User: Which surface of this Sphingomonas acyl carrier protein does the antibody Fv cover?
Target: MTKEEFLRSVGEVIEAEQPLEPGRDLADYPTWDSLGILSLIDLFEELGIAVDLEALSALKTTDELVALAGSAIDG
Starting design: VH: EVQLVESGGGLVQPGGSLRLSCAASGFTGKRDLLHWVRQAPGKGLEWVAVISPYVDFIAYADSVKGRFTISADTSKNTAYLQMNSLRAEDTAVYYCARYYRPGEDYRVYWGQGTLVTVSS VL: DIQMTQSPSSLSASVGDRVTITCRASQDIYSNLAWYQQKPGKAPKLLIYSGDNLESGVPSRFSGSGSGTDFTLTISSLQPEDFATYYCQQSLIFPWTFGQGTKVEIK

The predicted pose of the binder on its target:
Amino acid sequence: MTKEEFLRSVGEVIEAEQPLEPGRDLADYPTWDSLGILSLIDLFEELGIAVDLEALSALKTTDELVALAGSAIDG
Amino acid sequence: EVQLVESGGGLVQPGGSLRLSCAASGFTGKRDLLHWVRQAPGKGLEWVAVISPYVDFIAYADSVKGRFTISADTSKNTAYLQMNSLRAEDTAVYYCARYYRPGEDYRVYWGQGTLVTVSS
Amino acid sequence: DIQMTQSPSSLSASVGDRVTITCRASQDIYSNLAWYQQKPGKAPKLLIYSGDNLESGVPSRFSGSGSGTDFTLTISSLQPEDFATYYCQQSLIFPWTFGQGTKVEIK
């Protein structure tokens, strides 16, 4: 899956009203909070991404989120 | 209108047990966070525990780990707090709260609280 | 755990005063900060969520500002019904944590 497809899936799961785009601050997305982050558990398990709630809560940008997804992302 | 009603508070001796209930009415949301928050007399608010039954997540404050158990019965729209090995410092008004955020809306509902007194 | 520190612990003010309460998080919480008002014998009431969003039905004299670690609640012209205790609370990571509270008293 591409990074754009990944970010779109994340946005749908956390119910963001603006698209998650590369190069953005996660602070721009009000649904990036404890409830939103918890909602990602099932998505990350399906994608084979290790779930680490503390690491997720420490991310600052969508680029860092893509980097955390690692080899699940092919472009 | 959403209403949360706590029950089960009372007077108990140190080392005793109580079970609190939080019954919700009018709530139809999903993917909520159901919390217990307590307030000792004359003191501030202290978060106690959370359950999210839709993602099988539970967390506790360090002060209650191993002694308190949070649970939920989603068919009854009710949460519970089983409190064991009670101590004097557990004396507080216990509030239940539901946090629900459909999209970017932020909704929080609080009960009126139930008093737990732990005294010899 | 994220520690939340409020200043001041209490203050005395007159009706009409501008009141400012600060809250500092021990680490970056972005804008994941709520402000609550609590009156004696009542449950907390949400005033501000996500750092600066005014809850529906809350008077516009209340405002929130800040991001990252430093946040401020401002009451632009204090009214008699605003004498209460105010709490900040972070919602980024569990355990959710509250500040110790700020009691606003009539002078």

Expert: It covers a helix with exposed leucines and serines, the acidic loops nearby and a second helical stretch. Every structure and effect here is a computed prediction, with no experiment to confirm it. Numbering is sequential along each chain, and each variant builds on, and is compared with, the best design so far.

User: What happens with heavy-chain V to Q at position 55 and P to S at 102, plus light-chain I to P at 93?

Expert: The variant is far inferior by the score. The original residues, in CDR-H2, H3 and L3, respectively graze target L38, graze E15 and lie against E54 and S57. No reliable pose emerges to explain the drop.

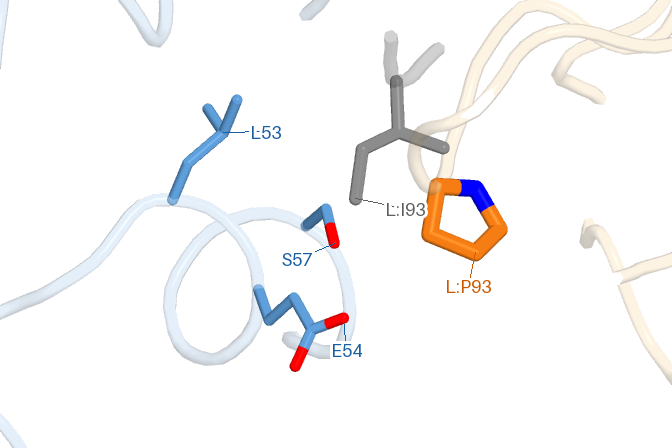
Light-chain I to P at 93 near target L53, E54 and S57, with old side chains gray, new ones orange and the target blue. These views use one predicted model apiece and draw its polar contacts as dashes; the text follows the consensus of the predictions, so the two can differ.

User: And heavy-chain L to V at 33, with light-chain S to Y at 91 and L to G at 92?

Expert: These are predicted to improve binding and carry forward. In CDR-H1, V33 still meets target L35. In CDR-L3, Y91 keeps the hydrogen bonds to target S34 and adds contact with D33, while G92 trades contact with target S57 for a backbone bond to S34. The loop may fit more closely, but no substitution earns individual credit.

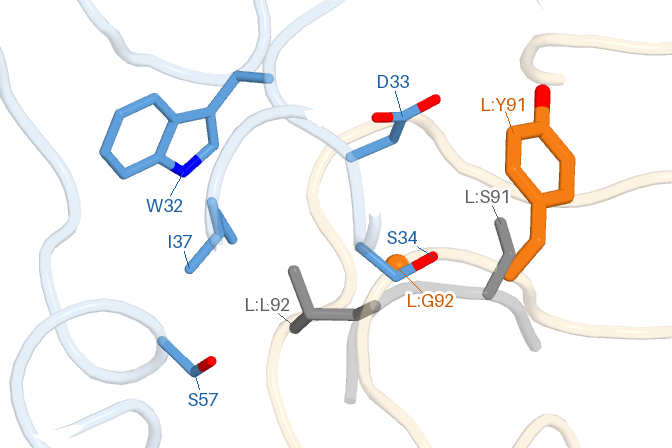
Light-chain S to Y at 91 and L to G at 92, near target D33, S34 and S57.

User: Heavy-chain V to Q at 55 alone?

Expert: It is superior by the score and is kept. Glutamine retains valine's contact with target L38 and adds a hydrogen bond to S39. Its longer, amide-tipped side chain seems suited to a leucine beside a hydroxyl.

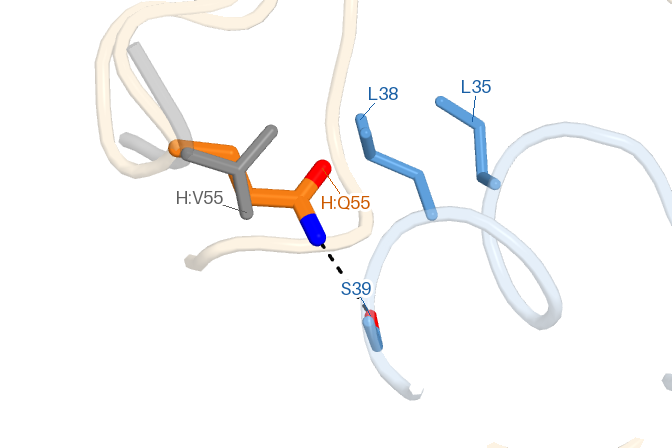
Heavy-chain V to Q at 55, near target L38 and S39.

User: Heavy-chain R to Y at 31, with light-chain S to T at 31 and F to I at 94?

Expert: Together they are predicted to impair binding. Heavy-chain R31 in CDR-H1 touches target E15 and pairs with D33, whereas uncharged tyrosine only brushes L35. Light-chain T31 in CDR-L1 loses serine's bond to the target A27 backbone, and I94 in CDR-L3 keeps target S34 but exchanges L35 for L38. Either lost polar contact could matter.

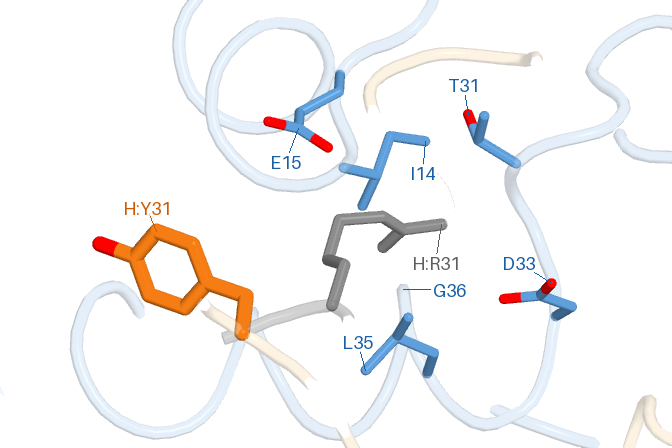
Heavy-chain R to Y at 31, near target E15, D33 and L35.

User: Light-chain N to D at 32 and G to N at 92?

Expert: By the score, this pair is far inferior. In CDR-L1, aspartate loses asparagine's bond to the target W32 backbone and puts negative charge beside D33, probably causing repulsion. N92 keeps the backbone bond to target S34, but heavy-chain Q55 loses its bond to S39.

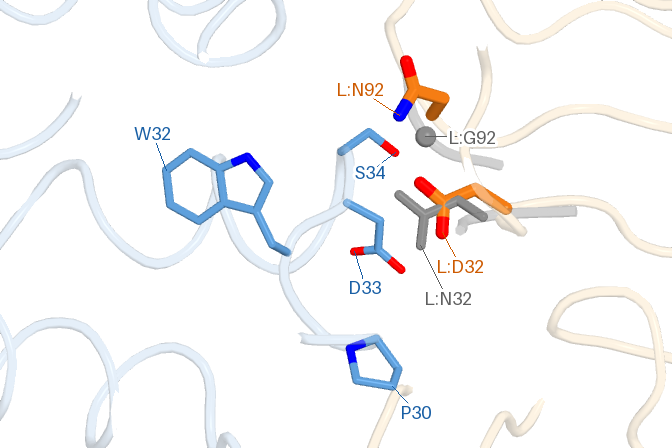
Light-chain N to D at 32 and G to N at 92, near target W32, D33 and S34.

User: Heavy-chain R to K at 31, with light-chain G to Q at 92?

Expert: The result is inferior by the score. Lysine forms its salt bridge with target E15 instead of D33, and Q92 adds a bond to the target S57 backbone. However, heavy-chain Q55 loses its hydrogen bond, and light-chain Y30 leaves target L26 and L59.

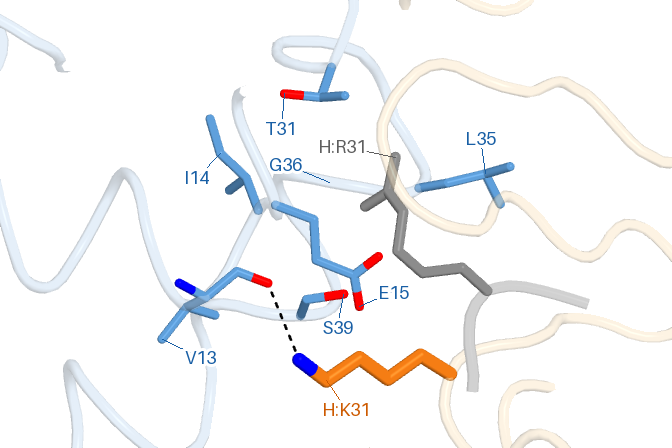
Heavy-chain R to K at 31, near target V13, E15 and S39.

User: Heavy-chain R to K at 31 with P to S at 102?

Expert: Predicted binding is greatly impaired. Lysine again pairs with target E15 rather than D33, and serine loses proline's faint touch on E15. These shifts hardly explain so large a drop.

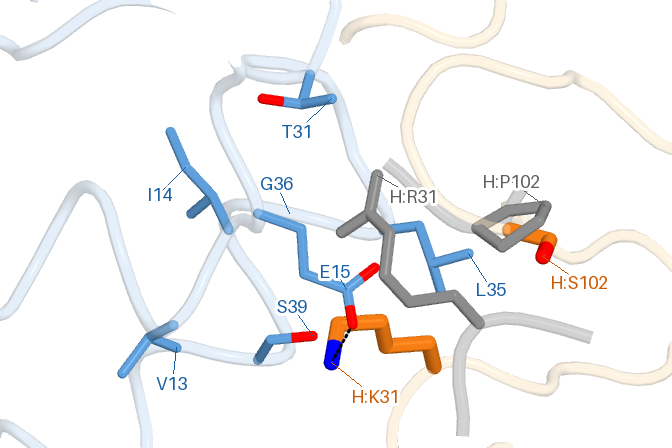
Heavy-chain R to K at 31 and P to S at 102, near target E15 and L35.

User: Light-chain S to P at 31 and F to P at 94?

Expert: That variant is far inferior by the score. P31 cannot supply serine's bond to target A27, and neighboring Y30 loses target L26 and A27. P94 keeps target S34 but trades L35 for I37 and L38. The prolines may distort both loops.

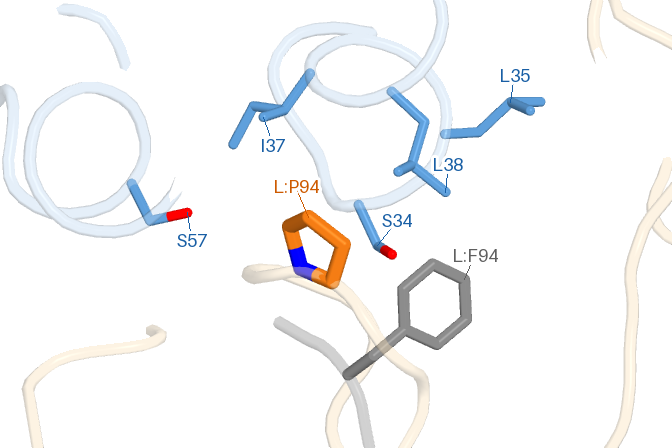
Light-chain F to P at 94, near target S34, L35, I37 and L38.

User: Heavy-chain G to L at 103 and E to D at 104, with light-chain G to L at 92?

Expert: They are predicted to impair binding severely. The original CDR-H3 residues hydrogen-bond to target E15 and E17, and light-chain G92 to S34. Leucines might crowd these close backbone approaches, but the variant has no dependable pose to show it.

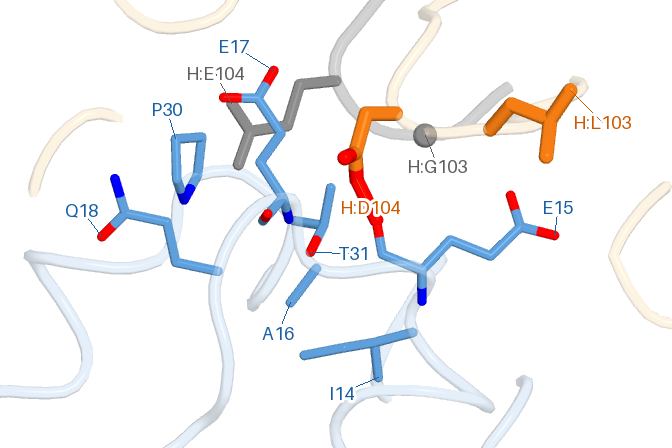
Heavy-chain G to L at 103 and E to D at 104, near target E15, E17 and P30.

User: Light-chain G to N at 92 alone?

Expert: It is inferior by the score. The bond to target S34 persists and another forms to S57, yet heavy-chain Q55 loses its bond to S39. As with glutamine here, a side chain may shift the fit at a cost elsewhere.

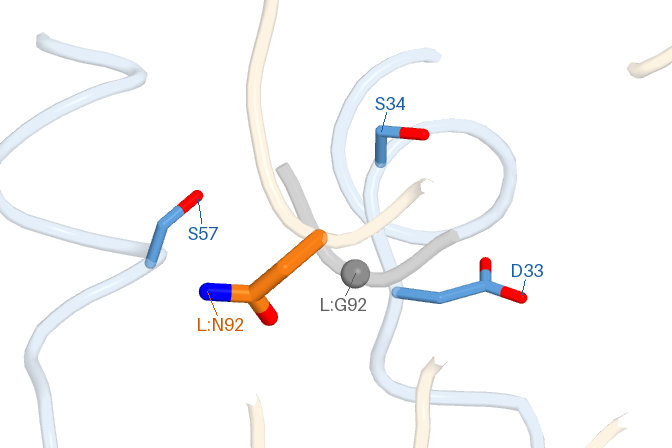
Light-chain G to N at 92, near target S34 and S57.

User: Light-chain I to V at 29 and N to S at 32?

Expert: This CDR-L1 pair is predicted to improve binding and joins the best design so far. Neither residue at 29 holds a lasting target contact. Serine gives up the bond to target W32 and only skims P30, W32 and D33, while heavy-chain R101 gains packing against D33. A small neutral residue may leave that arginine room, though neither substitution is isolated.

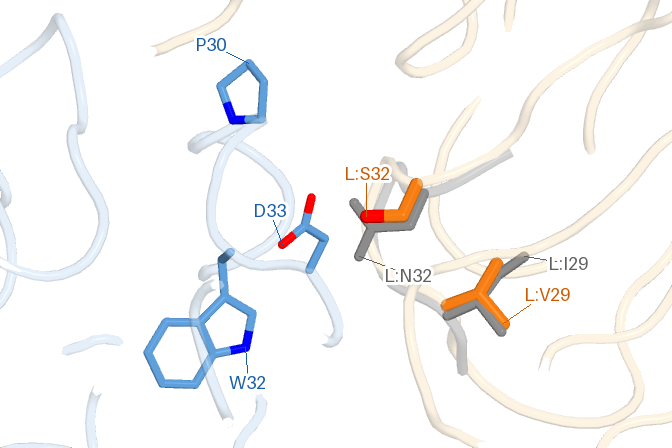
Light-chain I to V at 29 and N to S at 32, near target P30, W32 and D33.

User: Heavy-chain P to S at 102 alone?

Expert: It is predicted to impair binding. Both residues merely graze target E15, but neighboring R101 loses its packing against target D33. Proline's rigidity probably helps position CDR-H3.

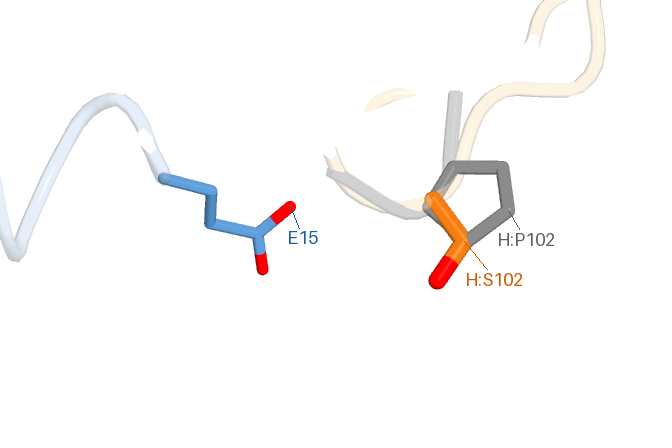
Heavy-chain P to S at 102, near target E15.

User: Heavy-chain Y to V at 100 and P to S at 102, with light-chain I to P at 93?

Expert: The combination is far inferior by the score. Position 100 in CDR-H3 stays off the target, S102 still grazes target E15, and P93 retains little of isoleucine's contact with target S57. Heavy-chain R101 and Q55 also lose contacts, suggesting altered loop shapes.

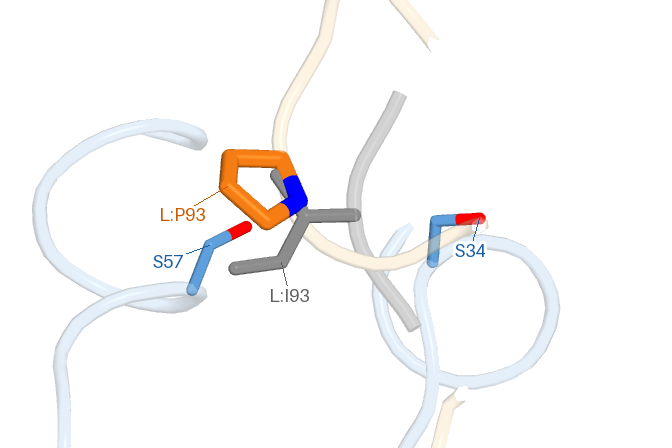
Light-chain I to P at 93, near target S34 and S57.

User: Heavy-chain D to N at 56?

Expert: This one substitution is predicted to impair binding sharply. The CDR-H2 aspartate has no persistent target contact and the variant's pose is uncertain, so contacts offer no explanation.

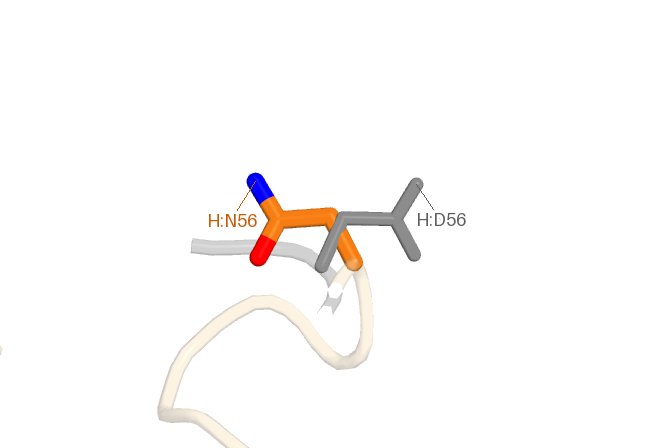
Heavy-chain D to N at 56, overlaid on the earlier pose, with no target residue close enough to draw.

User: Heavy-chain Y to I at 99, with light-chain Y to N at 30 and I to P at 93?

Expert: By the score, it is far inferior. In CDR-H3, I99 still meets target L35, but P93 leaves target S57. In CDR-L1, Y30 lies against target L26, A27 and W32 and hydrogen-bonds to W32, S57 and L59. Asparagine reaches only A27 and P30, so the missing aromatic ring probably contributes.

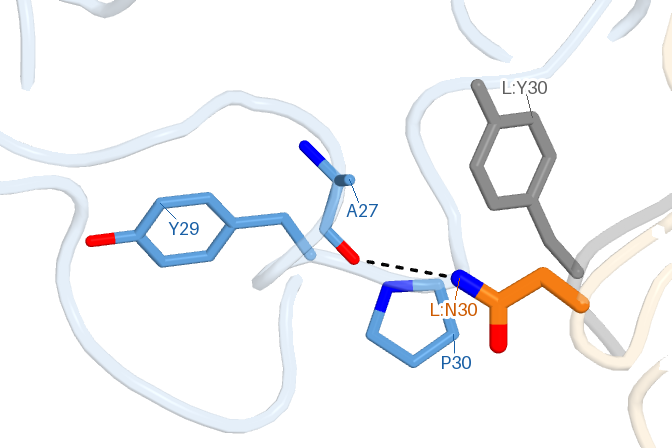
Light-chain Y to N at 30 near target A27, Y29 and P30, with the old binder overlaid on the new pose.

User: Heavy-chain G to V at 29, with light-chain S to V at 31 and I to P at 93?

Expert: Predicted binding is heavily impaired, and the pose changes. Position 29 in CDR-H1 remains off the target. Light-chain V31, lacking a hydroxyl, exchanges the bond to target A27 for contact with P30, and P93 again leaves target S57.

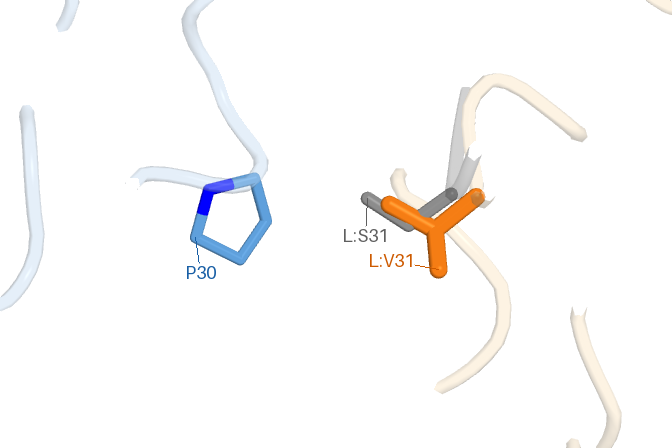
Light-chain S to V at 31 near target P30, with the old binder overlaid on the new pose.

User: Heavy-chain Y to L at 99, R to H at 101 and G to N at 103?

Expert: This CDR-H3 variant is far inferior by the score. The original residues respectively touch target L35, pair with D33 and bond to E15. Shorter, mostly neutral histidine is probably a poor partner for D33, although no trustworthy pose supports that inference.

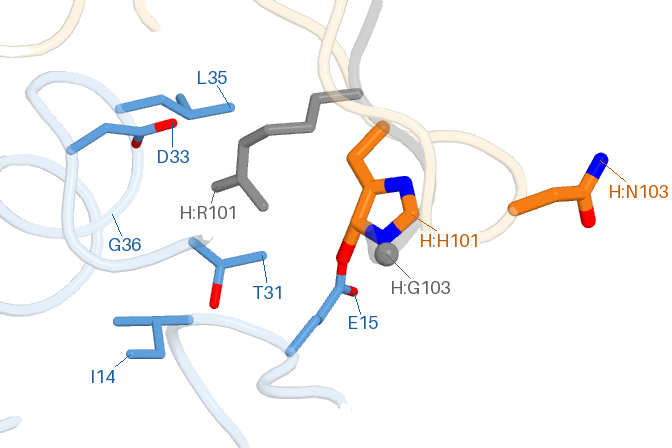
Heavy-chain R to H at 101 and G to N at 103, near target E15, T31 and D33.

User: Heavy-chain Y to K at 54, with light-chain I to P at 93?

Expert: A large impairment of binding is predicted, with no settled pose. Y54 in CDR-H2 makes no regular target contact, while I93 rests against target S57. Every variant with P93 is far inferior, but it never appears alone.

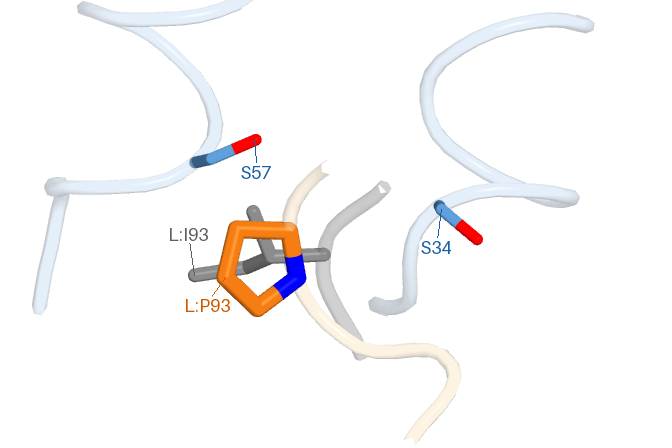
Light-chain I to P at 93, near target S34 and S57.

User: Which design is best overall, and what does this target want?

Expert: The best combines heavy-chain V33 and Q55 with light-chain V29, S32, Y91 and G92. It is far superior to the start by the score, with a confidently predicted interface.
Final design: VH: EVQLVESGGGLVQPGGSLRLSCAASGFTGKRDVLHWVRQAPGKGLEWVAVISPYQDFIAYADSVKGRFTISADTSKNTAYLQMNSLRAEDTAVYYCARYYRPGEDYRVYWGQGTLVTVSS VL: DIQMTQSPSSLSASVGDRVTITCRASQDVYSSLAWYQQKPGKAPKLLIYSGDNLESGVPSRFSGSGSGTDFTLTISSLQPEDFATYYCQQYGIFPWTFGQGTKVEIK

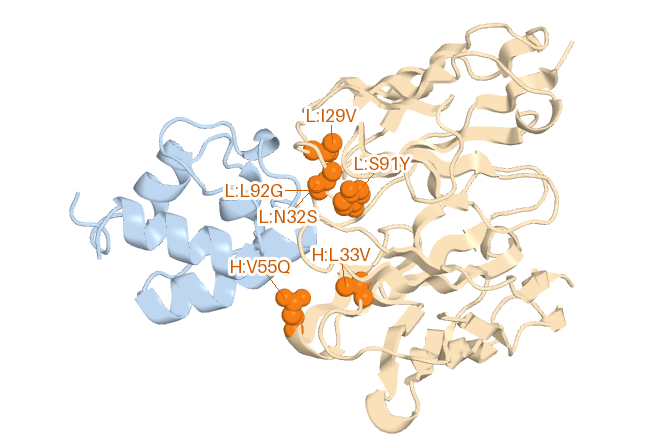
The final complex, with the target pale blue, the binder pale orange and changed side chains as orange spheres.

The predictions favor heavy-chain arginines at 31 and 101 facing target E15 and D33, with P102 and G103 shaping CDR-H3. Heavy-chain V33, Y99 and F57 give nonpolar cover to target L35 and L38, while Q55 adds an amide for target S39.

On the light chain, they favor aromatic Y30 against target L26, A27 and W32, small polar serines at 31 and 32, and I93 against target S57. Y91, G92, F94 and W96 surround target S34, with glycine preferred at 92.

They disfavor an acid beside target D33, larger residues at light-chain 92, new prolines in the light-chain loops, and replacing heavy-chain P102 or D56. Only the warnings about positions 92, 102 and 56 have support from single substitutions.